# Fitting a minibinder to a Burkholderia surface antigen

A tryptophan in a loop of the target, a Burkholderia surface antigen, offers its broad indole ring to a 63-residue minibinder. The structures and binding effects described here are all computed, and none has been measured.

Target sequence: MLQARPRQSMNAVRCAVKRSACVLAAVVATTASMVAHAADNTQIGTVAGYSGTMPWAVAVTPDGKRAYVVNTSSSTISVIDVASNTQTGTVAGYTGQLPLDIAVTANGVQAYVVAGNPASVSVIDVATNREIGKISGLAGRPHCVAITPDGKKAFVGTDNADTITVIDVGSRTVTGFVKGYTGLSSSSIAITPDGTKAFVANSVSNTVSVINVGTNTQIGTVAGFTGAAPAGVAITPDGKKAYVTNSNSNTVSVIDVASNTQTGTVSGFTGVAPSGVAFTSAPTSAGTIAYTAYVTNAYSNTVSVIDVASNTQTGVVSGFTGSWPVRVAFTPNGTIAYVVNPASASVSVIRVRGATTLRKSDTAPASGATLLMPFGRYGR

Starting binder: DREEIRKYLKKAKELGLTDVQEQFKFHAEVVKEFPEISPDSAMELFLELMENGITPDDVDLFE

Structure prediction before any mutation:
Amino acid sequence: MLQARPRQSMNAVRCAVKRSACVLAAVVATTASMVAHAADNTQIGTVAGYSGTMPWAVAVTPDGKRAYVVNTSSSTISVIDVASNTQTGTVAGYTGQLPLDIAVTANGVQAYVVAGNPASVSVIDVATNREIGKISGLAGRPHCVAITPDGKKAFVGTDNADTITVIDVGSRTVTGFVKGYTGLSSSSIAITPDGTKAFVANSVSNTVSVINVGTNTQIGTVAGFTGAAPAGVAITPDGKKAYVTNSNSNTVSVIDVASNTQTGTVSGFTGVAPSGVAFTSAPTSAGTIAYTAYVTNAYSNTVSVIDVASNTQTGVVSGFTGSWPVRVAFTPNGTIAYVVNPASASVSVIRVRGATTLRKSDTAPASGATLLMPFGRYGR
Amino acid sequence: DREEIRKYLKKAKELGLTDVQEQFKFHAEVVKEFPEISPDSAMELFLELMENGITPDDVDLFE
Repeated sequence: MLQARPRQSMNAVRCAVKRSACVLAAVVATTASMVAHAADNTQIGTVAGYSGTMPWAVAVTPDGKRAYVVNTSSSTISVIDVASNTQTGTVAGYTGQLPLDIAVTANGVQAYVVAGNPASVSVIDVATNREIGKISGLAGRPHCVAITPDGKKAFVGTDNADTITVIDVGSRTVTGFVKGYTGLSSSSIAITPDGTKAFVANSVSNTVSVINVGTNTQIGTVAGFTGAAPAGVAITPDGKKAYVTNSNSNTVSVIDVASNTQTGTVSGFTGVAPSGVAFTSAPTSAGTIAYTAYVTNAYSNTVSVIDVASNTQTGVVSGFTGSWPVRVAFTPNGTIAYVVNPASASVSVIRVRGATTLRKSDTAPASGATLLMPFGRYGR
Repeated sequence: DREEIRKYLKKAKELGLTDVQEQFKFHAEVVKEFPEISPDSAMELFLELMENGITPDDVDLFE
């Protein structure tokens, strides 16, 4: 009951006024906090107890309970409890050196971590936070990894071979390489939510390869692509749009997924050396789904907030303190984001939006189509 | 480029940077002045130096 309670005597009225003044002061402090949270897109802290060095990649499990942070120079994988935003440990028995990327399976059972010395893929059991396997036989130094939505296949990009490695998840073996691949130095891979197509950012060749997932073949490159040093790629949950960050041109390319064409760049973009990109969604008051993108800007130490419907930067994350932000991941309900900051050895915690105003986003959707949220985002 | 690596190592040595995280922080600030070097390329360069045991104390190897 939010209404003031009636009082029967003047002493009770004076007591209620004092309590109402205390409640008003608490409401004002809460309202100021809610105005900061109503502006949304605000850093609210860093992960407590974080122990890694050079954090480079982050993924959130599909149940939203855990995040993994890849710490390249300490060769550790931090385990983050999402509810408390606290590091609770590291992946037990981890054997990779200089890890660079992680993807979590859509069913949340396993994670793949790619490491470059020696080249390997570690298989992590999510239930126990333990390395349970290791895949070798890669044709180069791995740099990025993505797992298909059905959990059956993974693609691993490299920085020193002209190949994308194909892994069978069930057998934990390299089964081949993407045929006809023409990219140089793959920095990021994103797979469409329907699992049929992948986009690969090729930072040295300044191209974005289009891969047929079913045949493991490059079917072309994004037509009309204008970016220099493309670094990150992400696909909207509805599978219709992709963003590619271009570190050397300070642009974000807008890609039509159906036609494999660049249709423009994000308007009003202010970031310098954009690197990481991720999407989240939220229901609107009109009953539609709105998409928001975050783009990390390593050289300006900012995180751009982009309205996806208009392809327009609307602001930056307020109060951001990270140095050299390079990757971002959202929780599946879209309320929190994690940003890894290798130059400050920190993981920023960002309030994206208030959880209490959208309780439906905390539950599995009645229909997958309604919430084709963030399986690609957390899994890469 | 050997001369650019030497200048980088000399500056880090003058600043007394002995800890890998502090070395990366310095590297990250230096590369911002070279906008043609992307963050991924800068990270790869730093990792190559680390993997080969090259520290600020090795500046004379690049003369």

This tryptophan, target W324, meets F24, A28 and V31 from the binder's second helix and P39 and A42 from its third. The third helix continues past target L100, R141, H143 and D159. Each candidate is made from and compared with the parent sequence, the best design up to that point.

## 1. E36G/E44F

E36G/E44F is predicted to improve binding. Binder loop position 36 hydrogen-bonds to target N248 through its backbone, and glycine keeps that bond. In the third helix, E44 hydrogen-bonds to target H143 but sits close to the like-charged D159. Phenylalanine gives up the bond and lies against target L100, R141, H143 and D159, while binder L47 gains contact with R141.

Less repulsion and broader packing plausibly explain the gain, although neither mutation is tested alone. This candidate becomes the parent sequence.

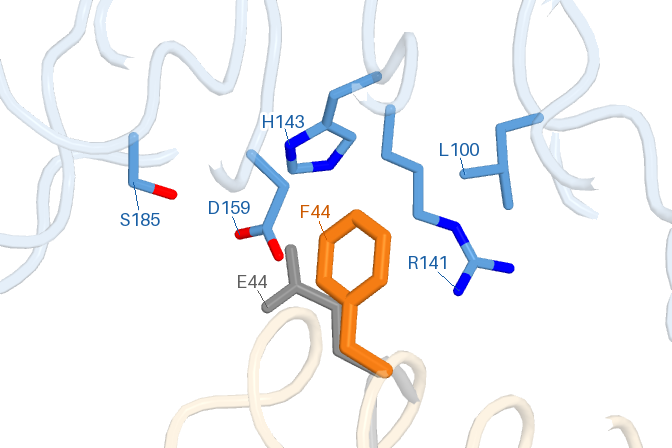
E44F among target L100, R141, H143 and D159, with the old side chain gray, the new one orange and target residues blue. Only one of the repeated predictions is pictured each time, with dashes for its possible hydrogen bonds; a bond that most other predictions lack is treated as absent in the text.

## 2. F24L/P39F

F24L/P39F comes out far behind in the prediction and is discarded. In the parent sequence, F24 rests on target M54, W324, P342 and A343, and P39 nestles among target A273, A298, Y299 and W324. The candidate cannot be placed reliably, so its contacts are unknown. Leucine may underfill the first site, or phenylalanine may crowd the second.

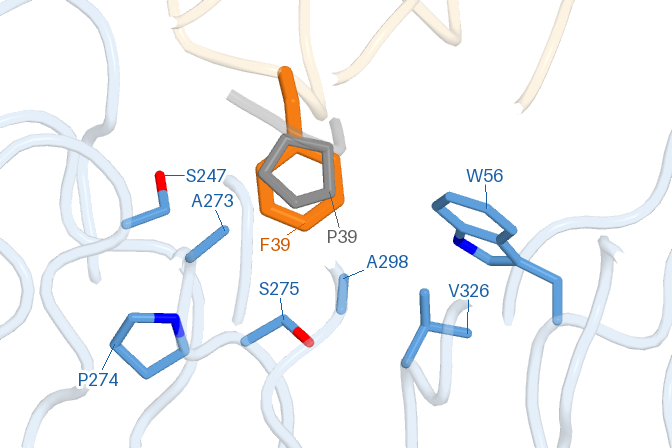
P39F with target W56, A273, S275 and A298.

## 3. F46M/M50R

Predicted affinity decreases with F46M/M50R, so the parent sequence stays. Both mutations lie in the third helix. M46 keeps the phenylalanine's contact with target M54. M50 only grazes target S73 and L98, whereas R50 hydrogen-bonds to S73, and binder E48 gains a salt bridge with target R141.

However, binder Q21 loses its packing against target T53 and A345, and binder L47 leaves R141. The new polar contacts apparently fail to repay the lost packing.

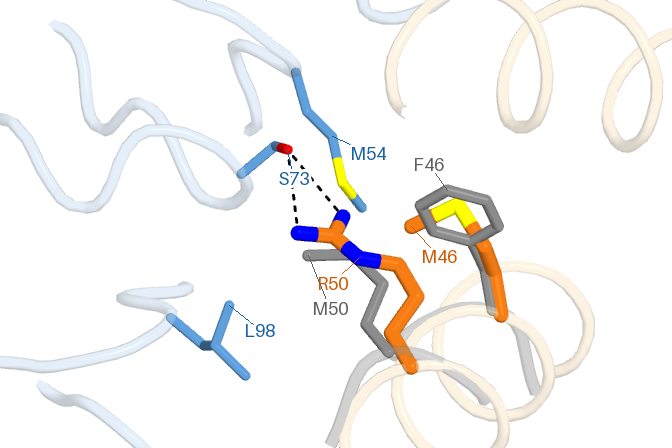
F46M and M50R with target M54, S73 and L98.

## 4. D40N

D40N leaves predicted binding about the same and is not kept. Aspartate and its neutral amide counterpart both rest against target H143 from the third helix. Although D40 forms a salt bridge with target R327 in the starting model, its charge seems dispensable.

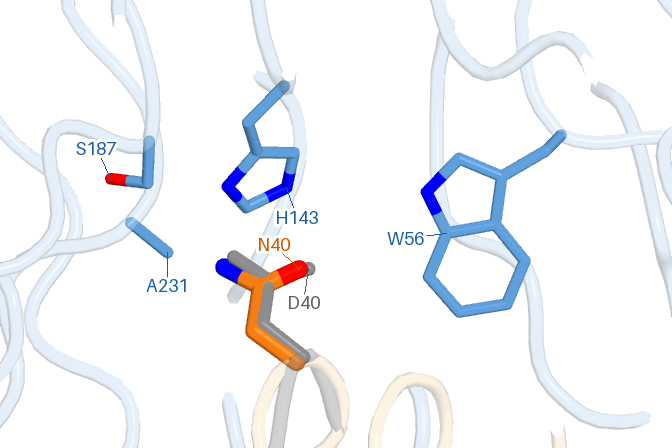
D40N with target W56, H143, S187 and A231.

## 5. K11R

K11R comes out roughly level in the prediction, and lysine stays. The exchange preserves a positive charge in the first helix, where neither side chain makes lasting contact with the target.

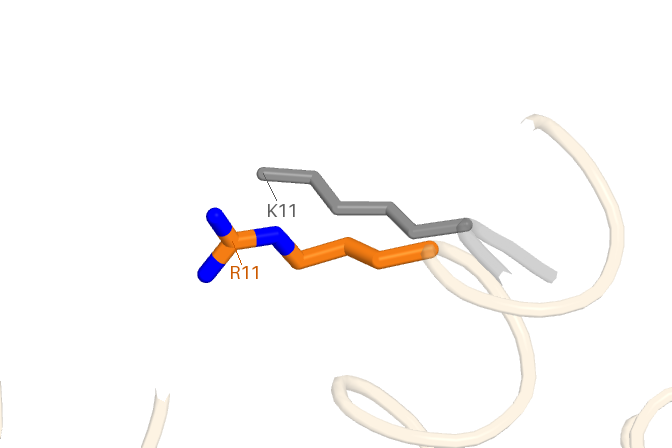
K11R, with no target residue near enough to draw.

## 6. A28S

With A28S, predicted affinity is essentially unchanged. Like alanine, serine at this second-helix position lies against target W324 and hydrogen-bonds to it through the backbone. The hydroxyl seems small enough to fit but adds no evident benefit, and alanine remains.

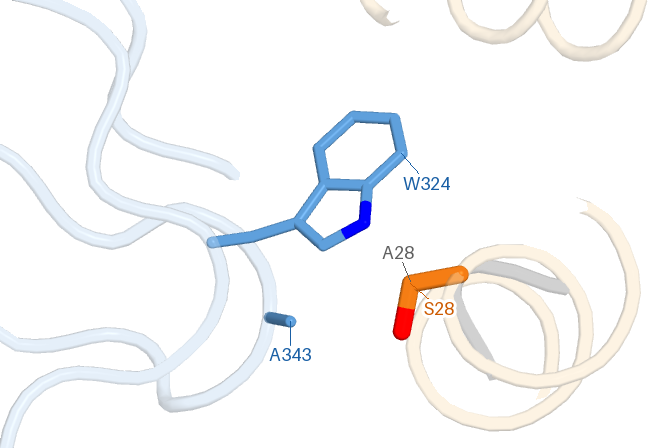
A28S beside target W324 and A343.

## 7. F44Y

F44Y is predicted to bind about as well as the parent sequence. Tyrosine keeps the ring's contacts with target L100, R141, H143 and D159 and adds a hydrogen bond to H143, while binder L47 loses contact with R141. The tie suggests that the shared aromatic ring matters more than the extra bond. F44 is retained.

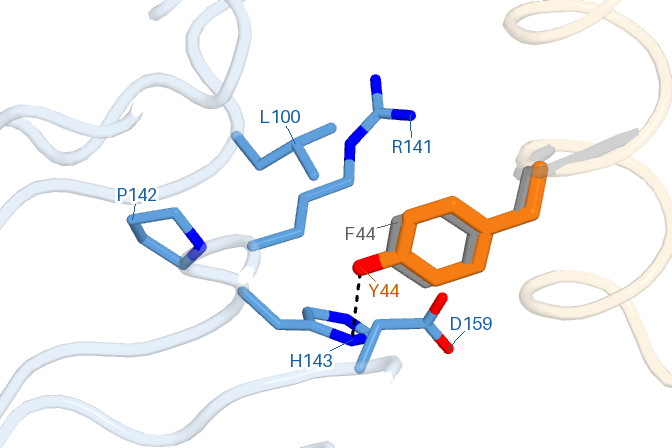
F44Y among target L100, R141, H143 and D159.

## 8. I37P

I37P gives a poorer predicted binder and is dropped. This loop position keeps its backbone hydrogen bond to target Y299, but binder V31 loses contact with target W324. Proline restricts backbone geometry and may alter how the loop seats the neighbouring helix.

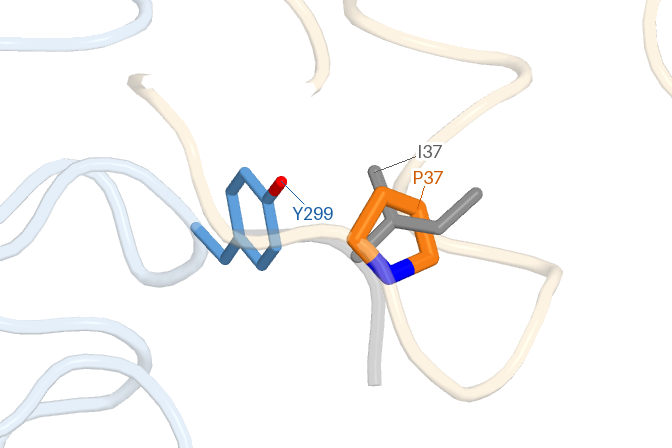
I37P beside target Y299.

## 9. A28L

A28L is predicted to impair binding. Leucine touches target W324 and A343, but the backbone hydrogen bond that alanine makes to W324 disappears. Binder F24 also loses contact with both of those residues, and binder Q21 with target T53. Since serine is tolerated here, bulk is the likely problem: leucine may wedge the second helix away from the indole. The mutation is set aside.

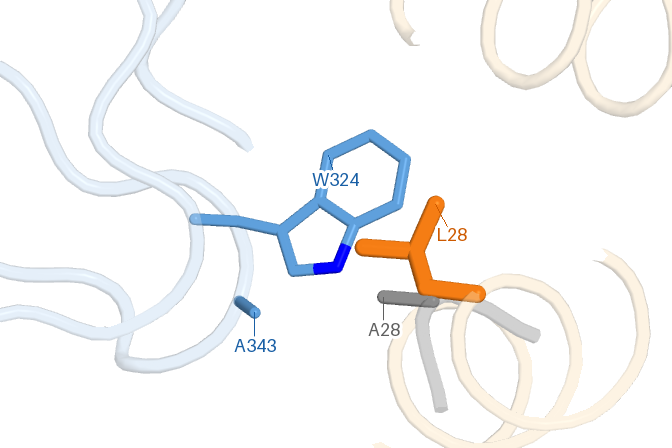
A28L beside target W324 and A343.

## 10. K25M/S38R

Predicted affinity decreases sharply with K25M/S38R, and neither mutation is kept. Position 25, in the second helix, only brushes target A343 as either lysine or methionine. In the loop, S38 makes a backbone hydrogen bond to target Y299; R38 lacks it and merely skims target S247, N248 and Y299. Binder Q21 and L47 also lose contact with target T53 and R141, respectively. A disturbed loop is a plausible cause, but the paired mutations cannot be separated.

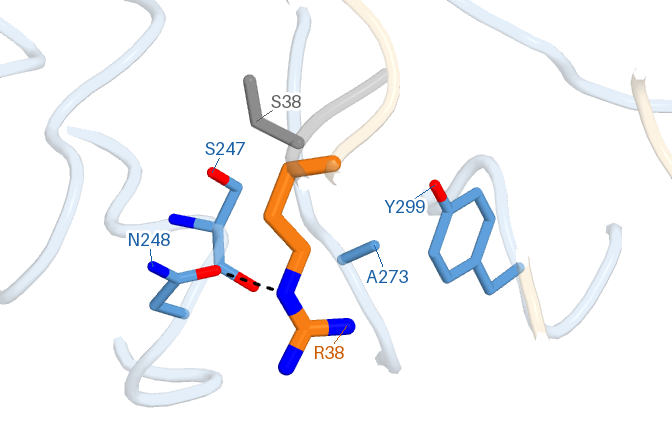
S38R near target S247, N248 and Y299, with the old binder overlaid on the new pose.

## 11. M43W/E51F

M43W/E51F is a far poorer predicted binder, so the parent sequence stands. In the third helix, M43 fits against target W56 and L100, while E51 touches target L98 and N117 and forms a salt bridge with R141. No dependable arrangement emerges for the candidate. Tryptophan may be too bulky to replace the flexible methionine, and phenylalanine cannot form the salt bridge; either change could be responsible.

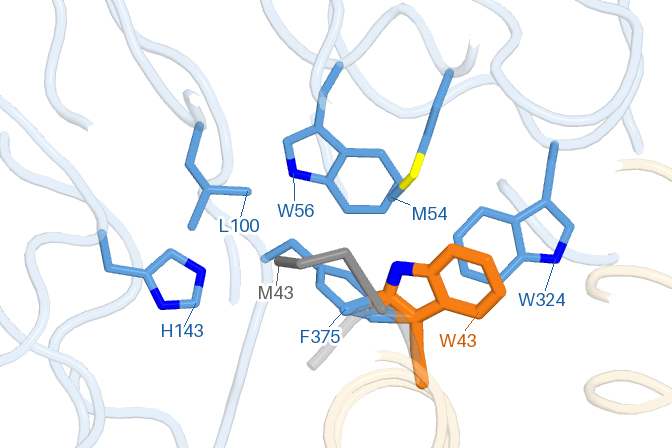
M43W with target M54, W56, L100, H143 and W324.

## 12. Q21I/A28S

Q21I/A28S comes out behind in the prediction and is not carried forward. From the second helix, Q21 touches target T53 and A345 and hydrogen-bonds to the backbone of target M54 and P342. Isoleucine, lacking the amide, keeps only the T53 contact, and the binder shifts on the target. S28 preserves alanine's contacts with target W324. Because A28S alone is neutral, Q21I probably accounts for the decline.

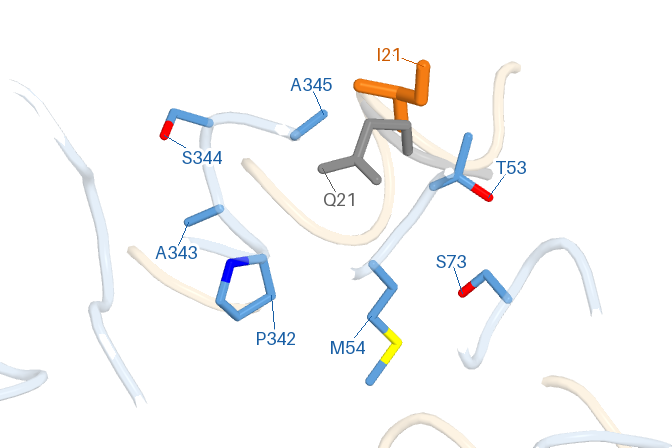
Q21I with target T53, M54, P342 and A345.

## 13. D1M

Predicted affinity increases with D1M, which joins the parent sequence. Neither residue at the binder's N-terminus engages the target consistently, so the contacts do not explain the gain.

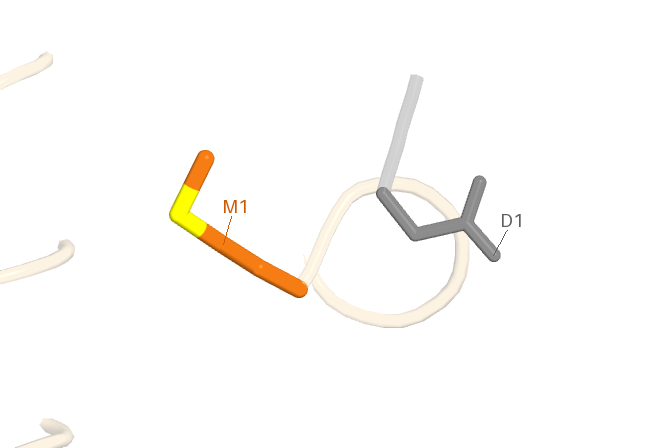
D1M, with the old binder overlaid on the new pose and no target residue near enough to draw.

## What the target wants from a binder

The best design overall is D1M/E36G/E44F. It comes out far ahead of the starting binder in the prediction, and its interface is modelled with confidence.

Final binder: MREEIRKYLKKAKELGLTDVQEQFKFHAEVVKEFPGISPDSAMFLFLELMENGITPDDVDLFE

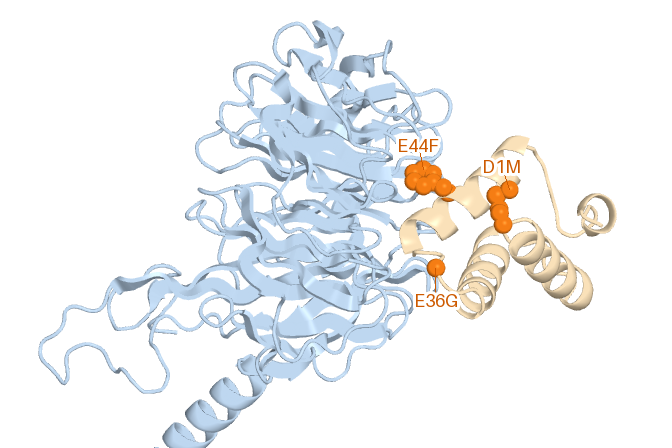
The final complex, with the target pale blue, the binder pale orange and the side chains changed by D1M/E36G/E44F as orange spheres.

The predictions favor a close, mostly nonpolar fit around target W324 and Y299, supplied by binder F24, V31, P39 and A42, with a small alanine or serine at position 28. They also favor hydrogen bonds on either side of this patch: from binder Q21 to the target backbone, and from the backbone of binder residues 36 to 38 to target N248 and Y299.

Along the third helix, the favored designs place phenylalanine or tyrosine at position 44, beside target H143 and D159. They retain nonpolar M43 and L47, along with acidic E51 opposite target R141, while position 40 accepts aspartate or asparagine.

The predictions argue against bulk at binder position 28, proline at 37 and, probably, loss of the amide at 21 or an acid at 44. F46M/M50R is also disfavored, and F24L/P39F, K25M/S38R and M43W/E51F strongly so, although these verdicts apply only to the pairs.